# Editing a nanobody against a bacterial MerR-type protein

The starting design is a 126-residue nanobody, set against the strands and neighbouring helices of a bacterial HTH MerR-type domain-containing protein. All structures and outcomes here are computed; none comes from an experiment.

Target sequence: MAPNLTHRWAFIMKTTSEVVNEVGIPRQKLYYLEQKAFVKPETERRGEKTFRFYPDREVEKIRAIWKYLRQGFRYRAAYERALEELKQPRLL

Starting nanobody: QVQLQESGGGLVAAGGSLRLSCAASGNTSSRRPMGWYRQAPGKERELVASITSQGYTMYADSVKGRFTISRDNAKNTVYLAMASLKPEDTAVYYCAAFRFVRIGSGTYAMSDDAYWGQGTQVTVSS

Backbone model:
């Protein structure tokens, strides 16, 4: 069972697998977006493995980028269009 | 595993400003959301502001437009700039580094099961 949330403005996070399922973006393309610093998940290292967690606003950005990629835009153009569509600031 | 040290609290007149700092040390290889809570005497601890490692911010309605959270990932430090302070802002302010808690299939949340600092007192006099 999920623990009780004490605050509604605590960030909600999705795993890589959940983002892939929900958005429909291929996993390797999502990793490429991270490599290019177009998306940046929160992370938790456990042993040799790093788990990735995407806050809702990042999931929205991934969805918009994927939409533009499917329309034939190149990666940087898709990223820039996604930022403008969502009025999101550039990330740290 | 992660240690947090707050600084910058104190006594200030209403309308004044303070800047709180929170330095993280220990195992900082994970990139996690951080935030500030406050607790006034006789009240519940409440989330004031939070910031993801990417810089997405959230604020309590009571502080919007007056407080600004920011972070310097290279220094593992988070800041809370407080302006237009009111007596109602009087509280102990705690820094938190949030942990990931599963709430569903593929879904996690930040919870109060976090790494906490010791707190710093902010007192706003009328």
């Amino acid at each position: 069972m999920a623990p009780n949330l004490t605050h509604r403005w605590a960030f909600i996070m999705k795993t890589t697998s959940e983002v892939v399922n929900e958005v429909g973006i291929p996993r390797q393309k999502l990793y490429y977006l991270e490599q290019k610093a177009f998306v940046k998940p929160e992370t938790e290292r456990r042993g040799e493995k790093t788990f990735r967690f995407y806050p809702d606003r990042e999931v929205e950005k991934i969805r918009a980028i994927w939409k533009y990629l499917r329309q034939g835009f190149r990666y940087r153009a898709a990223y820039e269009r996604a930022l403008e569509e969502l009025k999101q600031p550039r990330l740290l | 595993q992660v240690q947090l040290q707050e600084s910058g609290g104190g006594l200030v007149a209403a309308g004044g400003s303070l800047r709180l700092s929170c330095a993280a040390s220990g195992n900082t290889s994970s990139r996690r959301p951080m935030g500030w809570y406050r607790q006034a005497p006789g009240k519940e601890r409440e989330l004031v502001a939070s910031i993801t490692s990417q810089g997405y911010t959230m604020y309590a309605d009571s502080v919007k437009g007056r407080f600004t959270i920011s972070r310097d990932n290279a220094k593992n430090t988070v800041y809370l700039a407080m302006a237009s302070l009111k007596p109602e802002d009087t509280a102990v302010y705690y820094c938190a580094a949030f942990r990931f808690v599963r709430i569903g299939s593929g879904t996690y949340a930040m919870s109060d099961d976090a790494y906490w600092g010791q707190g710093t007192q902010v007192t706003v006099s009328s």

Numbering runs sequentially along each chain and follows no antibody scheme. All three binding loops reach the target. In CDR1, Ser30 and Arg31 hydrogen-bond to the target strand bearing Thr43 and Arg45, while Pro33 rests on target Phe11, Met13 and Glu42. In CDR2, Ser53 and Gln54 bond to target Glu42, and Tyr56 lies against the helix bearing Arg57 and Glu58. CDR3 pairs its backbone with target Phe11, Met13 and Thr15.

Each variant edits one nanobody residue in the current lead, the best design so far, and is compared with that lead.

## 1. Position 53

What happens with tyrosine in place of Ser53 in CDR2?

Result: The modelled interface is about as good as before. The backbone hydrogen bond to target Glu42 survives, but the serine's side-chain bond goes. Nanobody Thr52 and Gln54 gain contacts with Glu42, while Ser30 and Arg31 lose their bonds to the target strand. Gains and losses may cancel, and the starting design remains the current lead.

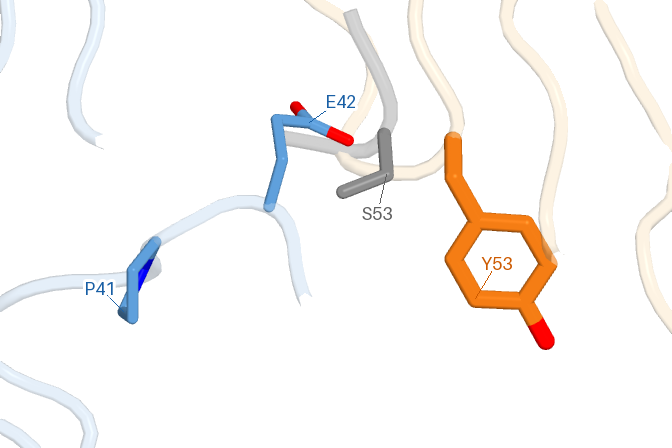
Tyrosine (orange) in place of Ser53 (gray), with target Pro41 and Glu42 (blue). Throughout, dashed lines are the polar contacts of just the one model drawn; a bond that most other predictions lack is treated as absent in the text.

## 2. Position 55

How does valine in place of Gly55 in CDR2 fare?

Result: It is predicted to weaken binding. Glycine only grazes target Leu92, and valine finds no lasting contact. A new bond from nanobody Tyr37 to the backbone of target His7 does not compensate. The loop may need a backbone shape that glycine adopts more easily than branched valine.

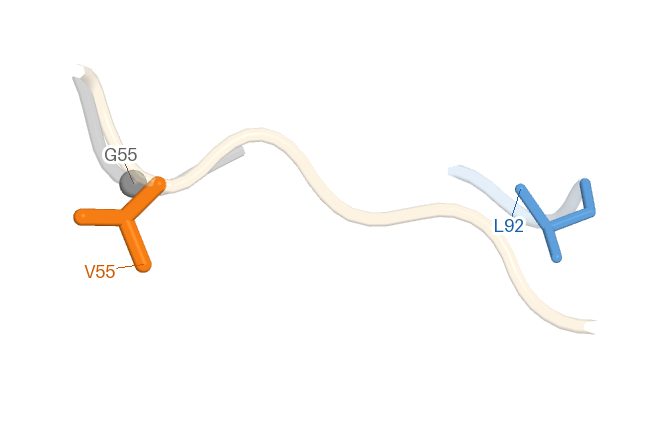
Valine in place of Gly55, with target Leu92.

## 3. Position 51

What follows from proline in place of Ile51 in CDR2?

Result: The modelled interface deteriorates sharply, and the nanobody can no longer be placed reliably. Isoleucine hardly meets target Phe11, so lost contact explains little. Proline restricts the backbone and lacks an amide hydrogen, which probably disturbs the strand leading into the loop.

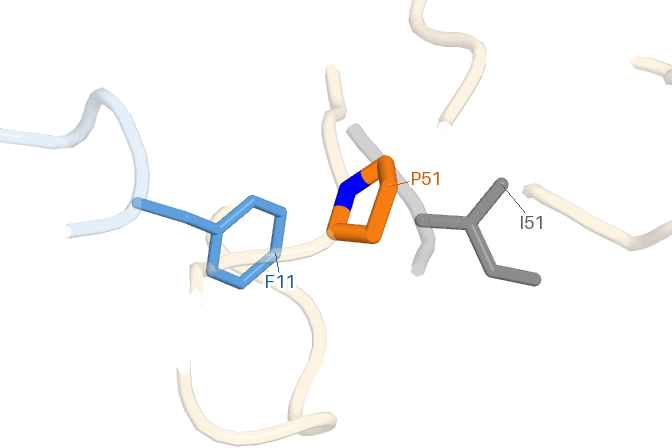
Proline in place of Ile51, laid onto the earlier pose, with target Phe11.

## 4. Position 31

What does asparagine in place of Arg31 in CDR1 do?

Result: Predicted binding weakens. Arginine's backbone bonds to both the backbone and the side chain of target Thr43, whereas asparagine keeps only the backbone pairing. The side chain may help position the main chain for these bonds.

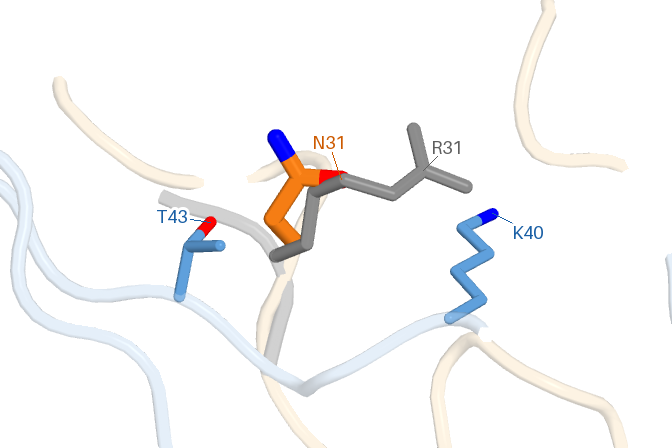
Asparagine in place of Arg31, with target Lys40 and Thr43.

## 5. Position 31

And what about glutamate in place of Arg31?

Result: The modelled interface deteriorates. Glutamate bonds to target Thr43 through its side chain, but the backbone bonds disappear, as does nanobody Ser30's bond to target Arg45. Nanobody Thr52 gains a bond to target Glu42. Reversing the charge near this acidic strand plausibly unsettles CDR1.

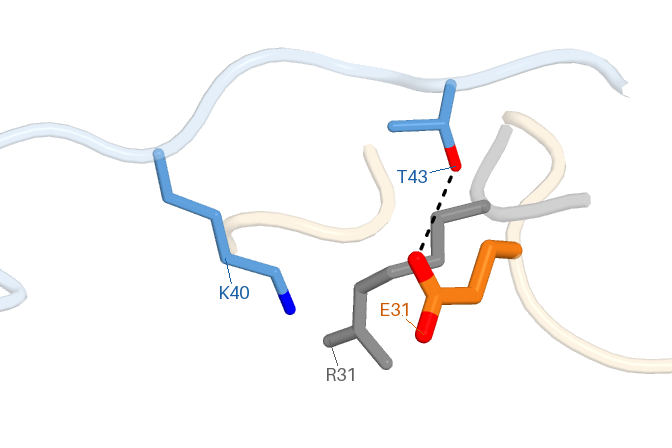
Glutamate in place of Arg31, with target Lys40 and Thr43.

## 6. Position 33

What is the effect of lysine in place of Pro33 in CDR1?

Result: Binding is predicted to weaken greatly, with no dependable docking arrangement. Proline fits against target Phe11, Met13 and Glu42. A long, charged side chain probably suits this partly hydrophobic patch poorly, despite the nearby glutamate, and the loop also loses proline's rigidity.

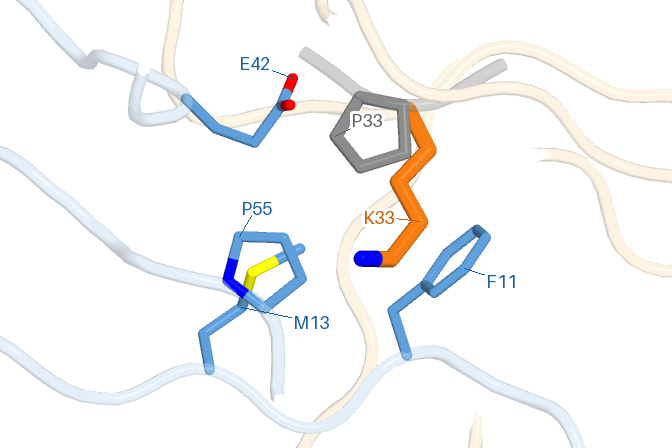
Lysine in place of Pro33, laid onto the earlier pose, with target Phe11, Met13, Glu42 and Pro55.

## 7. Position 29

How does threonine in place of Ser29 in CDR1 compare?

Result: Predicted binding is essentially unchanged. Both residues merely brush target Thr43 and Arg45, so there seems to be room for an extra methyl group but nothing for it to gain. The edit is not kept.

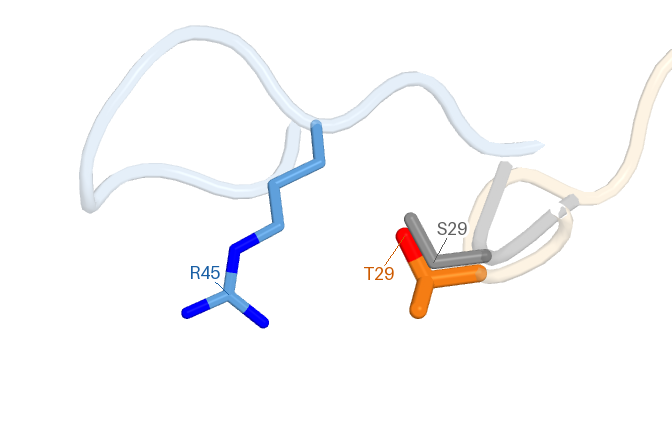
Threonine in place of Ser29, with target Arg45.

## 8. Position 50

What comes of isoleucine in place of Ser50 in CDR2?

Result: The modelled interface deteriorates. Serine scarcely reaches target Phe11, while isoleucine presses against both Trp9 and Phe11. The nanobody shifts, however: its Thr52 gains a bond to target Glu42, but Arg31 lets go of target Thr43 and Pro33 leaves Glu42. The added bulk appears to buy local packing at the expense of CDR1.

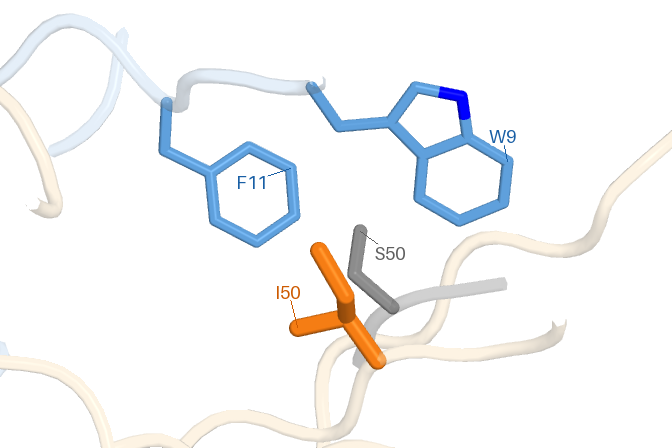
Isoleucine in place of Ser50, with target Trp9 and Phe11.

## 9. Position 54

What happens with arginine in place of Gln54 in CDR2?

Result: The edit is predicted to weaken binding. Glutamine bonds to target Glu42 and the backbones of Lys40 and Leu92, and lies against Lys40 and Leu91. Arginine stays beside Lys40 and bonds to Pro41 and Glu42, but leaves both leucines. It may be too long for this site, and its charge may sit badly next to the lysine.

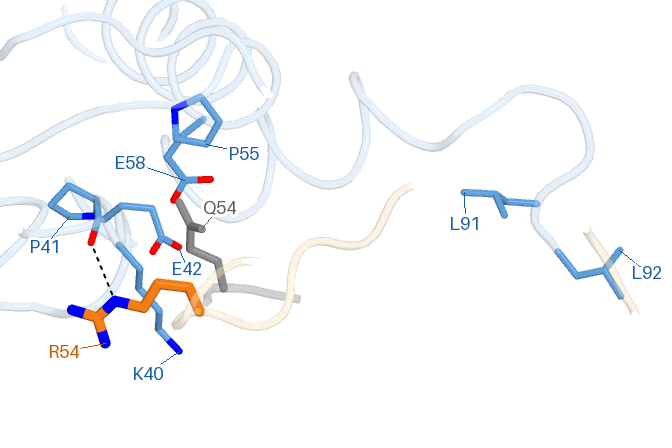
Arginine in place of Gln54, with target Lys40, Pro41, Glu42, Pro55, Glu58, Leu91 and Leu92.

## 10. Position 112

What does serine in place of Asp112 in CDR3 do?

Result: The modelled interface holds roughly level. Neither residue makes a persistent contact with the target, so the negative charge seems to matter little in this pose. Aspartate stays.

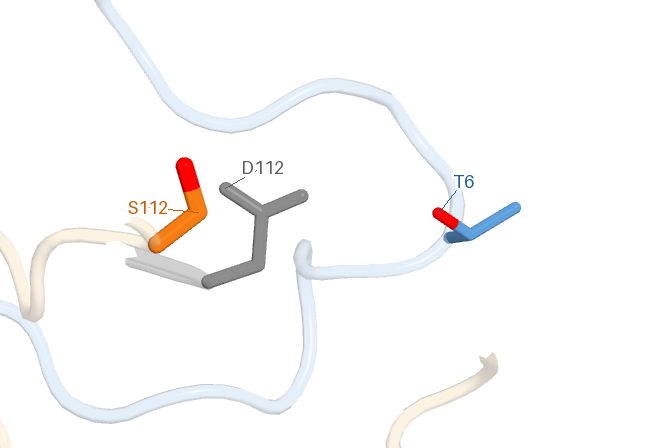
Serine in place of Asp112, with target Thr6.

## 11. Position 56

How does isoleucine in place of Tyr56 in CDR2 fare?

Result: Predicted binding weakens. Tyrosine nestles among target Pro55, Arg57, Glu58, Gln88 and Leu91, hydrogen-bonding to Glu58 and Gln88. Isoleucine retains only the contact with Arg57, presumably because it offers neither a broad ring nor a polar tip.

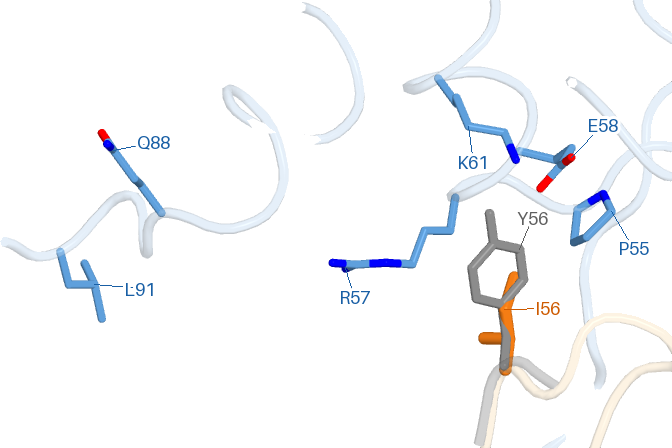
Isoleucine in place of Tyr56, with target Pro55, Arg57, Glu58, Lys61, Gln88 and Leu91.

## 12. Position 58

What is the effect of phenylalanine in place of Met58 in CDR2?

Result: The modelled interface deteriorates. Methionine rests on target Phe11, whereas phenylalanine meets Trp9 instead. A flexible chain may mould itself to Phe11 in a way that a rigid ring cannot.

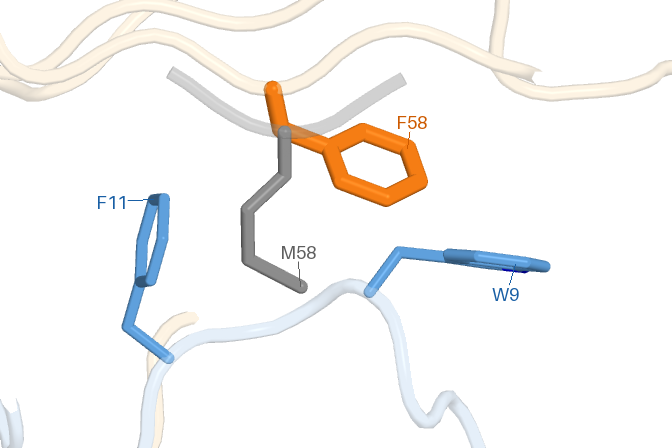
Phenylalanine in place of Met58, with target Trp9 and Phe11.

## 13. Position 29

What follows from phenylalanine in place of Ser29 in CDR1?

Result: Binding is predicted to weaken. The ring loses even serine's faint contact with target Thr43 and Arg45. Nanobody Ser30 gives up its bond to Arg45 and Arg31 loosens its hold on Thr43, although Phe100 gains a backbone bond to target Arg46. Since threonine is tolerated here, a large side chain probably displaces the loop.

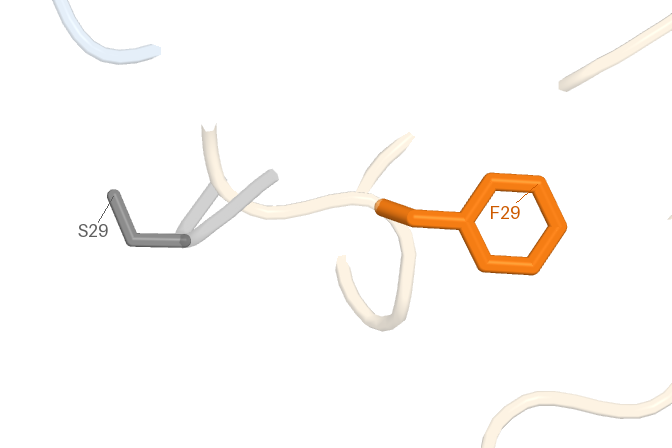
Phenylalanine in place of Ser29, with the old binder laid onto the new pose and no target residue near enough to draw.

## 14. Position 32

What comes of glycine in place of Arg32 in CDR1?

Result: The modelled interface deteriorates severely, leaving no trustworthy pose. Arginine only skims target Glu42, so direct contacts do not explain the loss. Glycine may make the loop too flexible between Arg31 and Pro33, or the charge may matter at a distance.

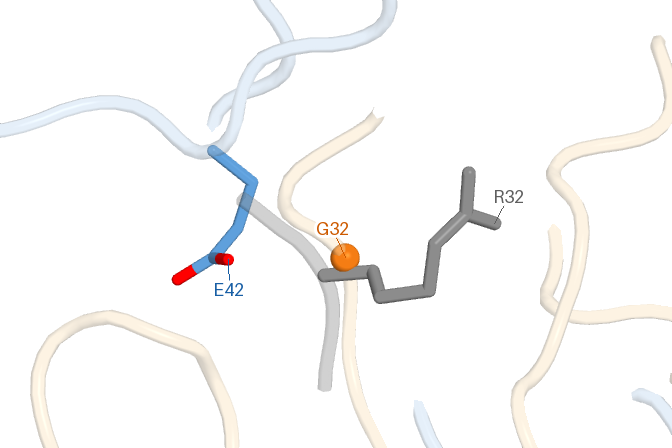
Glycine in place of Arg32, with target Glu42.

## 15. Position 54

What does asparagine in place of Gln54 in CDR2 do?

Result: It is predicted to strengthen binding greatly, and this variant becomes the current lead. Asparagine keeps the packing and backbone bond at target Lys40, trades the bond to Glu42 for one to Glu58, and drops the contacts with Leu91 and Leu92. Nanobody Leu47 also settles against target Ala10. Since the longer arginine does worse than glutamine, a short amide seems to fit best between Lys40 and Glu58.

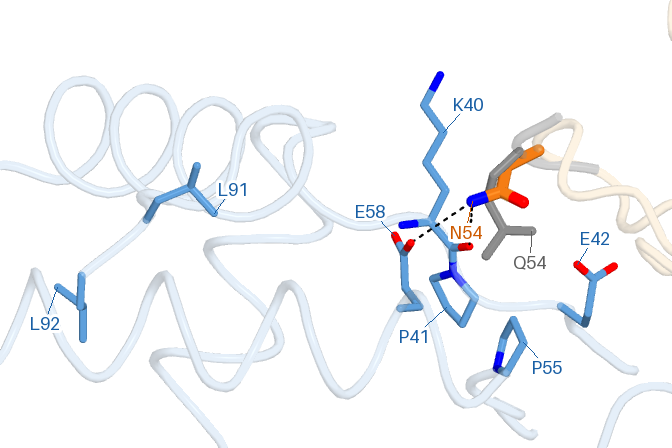
Asparagine in place of Gln54, with target Lys40, Pro41, Glu42, Pro55, Glu58, Leu91 and Leu92.

## 16. Position 111

With Asn54 carried forward, how does valine in place of Ser111 in CDR3 compare?

Result: Predicted binding weakens sharply. Neither residue holds a stable contact with the target. The losses appear in CDR1, where Arg31 gives up its bonds to target Thr43 and the salt bridge to target Glu34 that it makes in the current lead. Valine may reshape CDR3, but the contacts do not show how the effect travels.

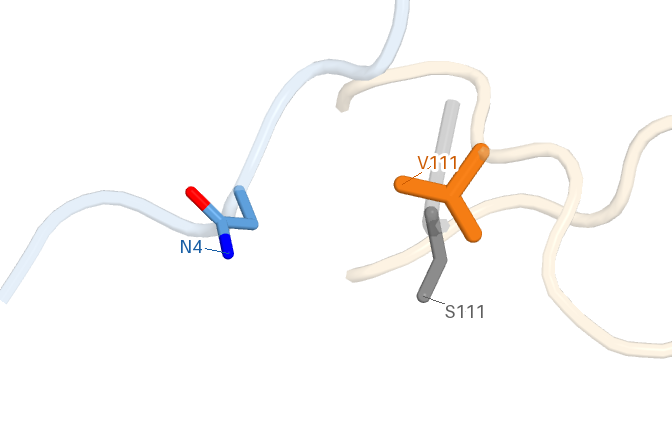
Valine in place of Ser111, with target Asn4.

## 17. Position 31

What happens with serine in place of Arg31 in CDR1?

Result: The modelled interface deteriorates. Serine keeps the backbone bonds to target Thr43 and adds side-chain bonds to Glu42 and Thr43, but loses arginine's salt bridge to Glu34 and its bond to the Pro41 backbone. Asparagine, glutamate and serine all fall short, suggesting that this position needs length and positive charge.

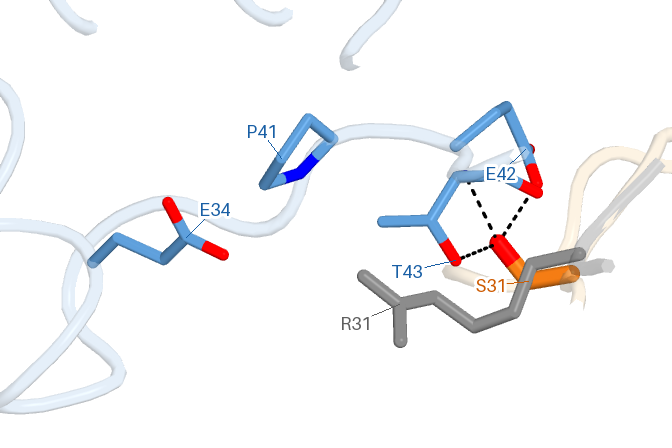
Serine in place of Arg31, with target Glu34, Pro41, Glu42 and Thr43.

## 18. Position 110

What is the effect of glycine in place of Met110 in CDR3?

Result: The modelled interface improves, making this variant the current lead. Methionine sits on target Ala10 and Phe11, while glycine only brushes Arg8, Trp9 and Ala10. Nanobody Gly106 and Tyr108 lose their backbone pairing with target Thr15 and Met13, and Leu47 leaves Ala10. In exchange, nanobody Thr107 pairs with and lies against Met13, and Arg102 forms a salt bridge with target Glu18. Glycine appears to let CDR3 slide into a better alignment along the strand.

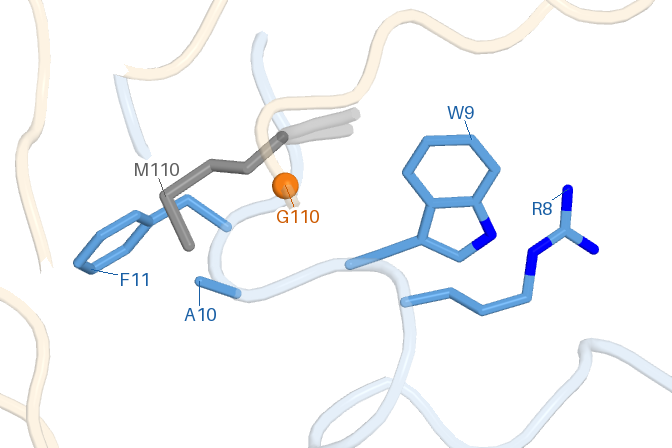
Glycine in place of Met110, with target Arg8, Trp9, Ala10 and Phe11.

## 19. Position 56

With Asn54 and Gly110 carried forward, how does tryptophan in place of Tyr56 in CDR2 fare?

Result: It is predicted to weaken binding. Tryptophan still bonds to target Glu58 and lies against Arg57, Gln88 and Leu91, but loses tyrosine's packing on Pro55 and Glu58 and its hydrogen bond to Gln88. Together with isoleucine, this suggests that the site depends on tyrosine's particular shape and hydroxyl.

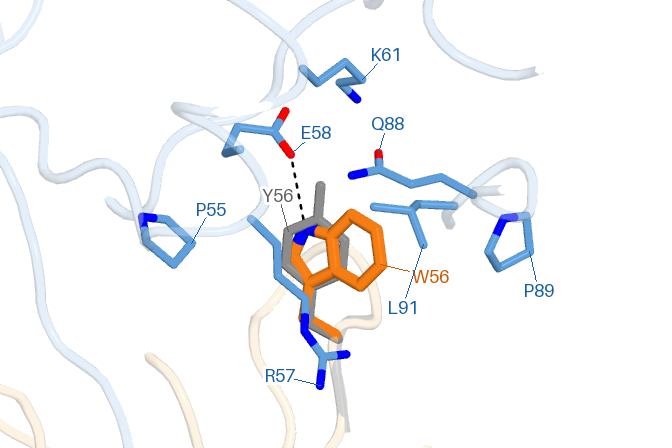
Tryptophan in place of Tyr56, with target Pro55, Arg57, Glu58, Lys61, Gln88, Pro89 and Leu91.

## The final design

The best design carries asparagine in place of Gln54 and glycine in place of Met110. Its modelled interface is far better than the starting one and is predicted with confidence.

Final nanobody: QVQLQESGGGLVAAGGSLRLSCAASGNTSSRRPMGWYRQAPGKERELVASITSNGYTMYADSVKGRFTISRDNAKNTVYLAMASLKPEDTAVYYCAAFRFVRIGSGTYAGSDDAYWGQGTQVTVSS

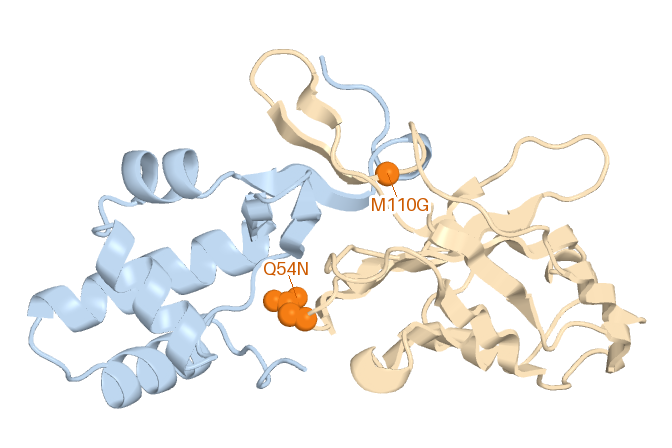
The final complex, with the target in pale blue, the nanobody in pale orange and the changed side chains as orange spheres.

## What this target wants from a binder

The predictions favor a nanobody that holds two target strands through backbone bonds. CDR1 grips target Thr43 and Arg45, with a small residue at position 29 and arginines at 31 and 32, which in the final model reach target Glu34 and Glu44. CDR3 pairs with the stretch from target Arg8 to Met13, apparently helped by glycine at 110. Its Arg102 and Asp112 end up in salt bridges with target Glu18 and Arg8, though neither is tested in that arrangement.

Around target Phe11, the models favor compact or flexible side chains: nanobody Pro33, Ser50 and Met58. Toward target Glu58, they favor a short amide at position 54 and tyrosine at 56, whose hydroxyl can also reach target Gln88.

The predictions argue against bulk at nanobody positions 29 and 50, a rigid ring at 58, and long positive side chains at 33 and 54. They also discourage glycine at 32, proline at 51, and valine at 55 or 111, where even residues with little direct contact seem to support the loops. New local contacts tend not to pay when CDR1 loses its hold on the target.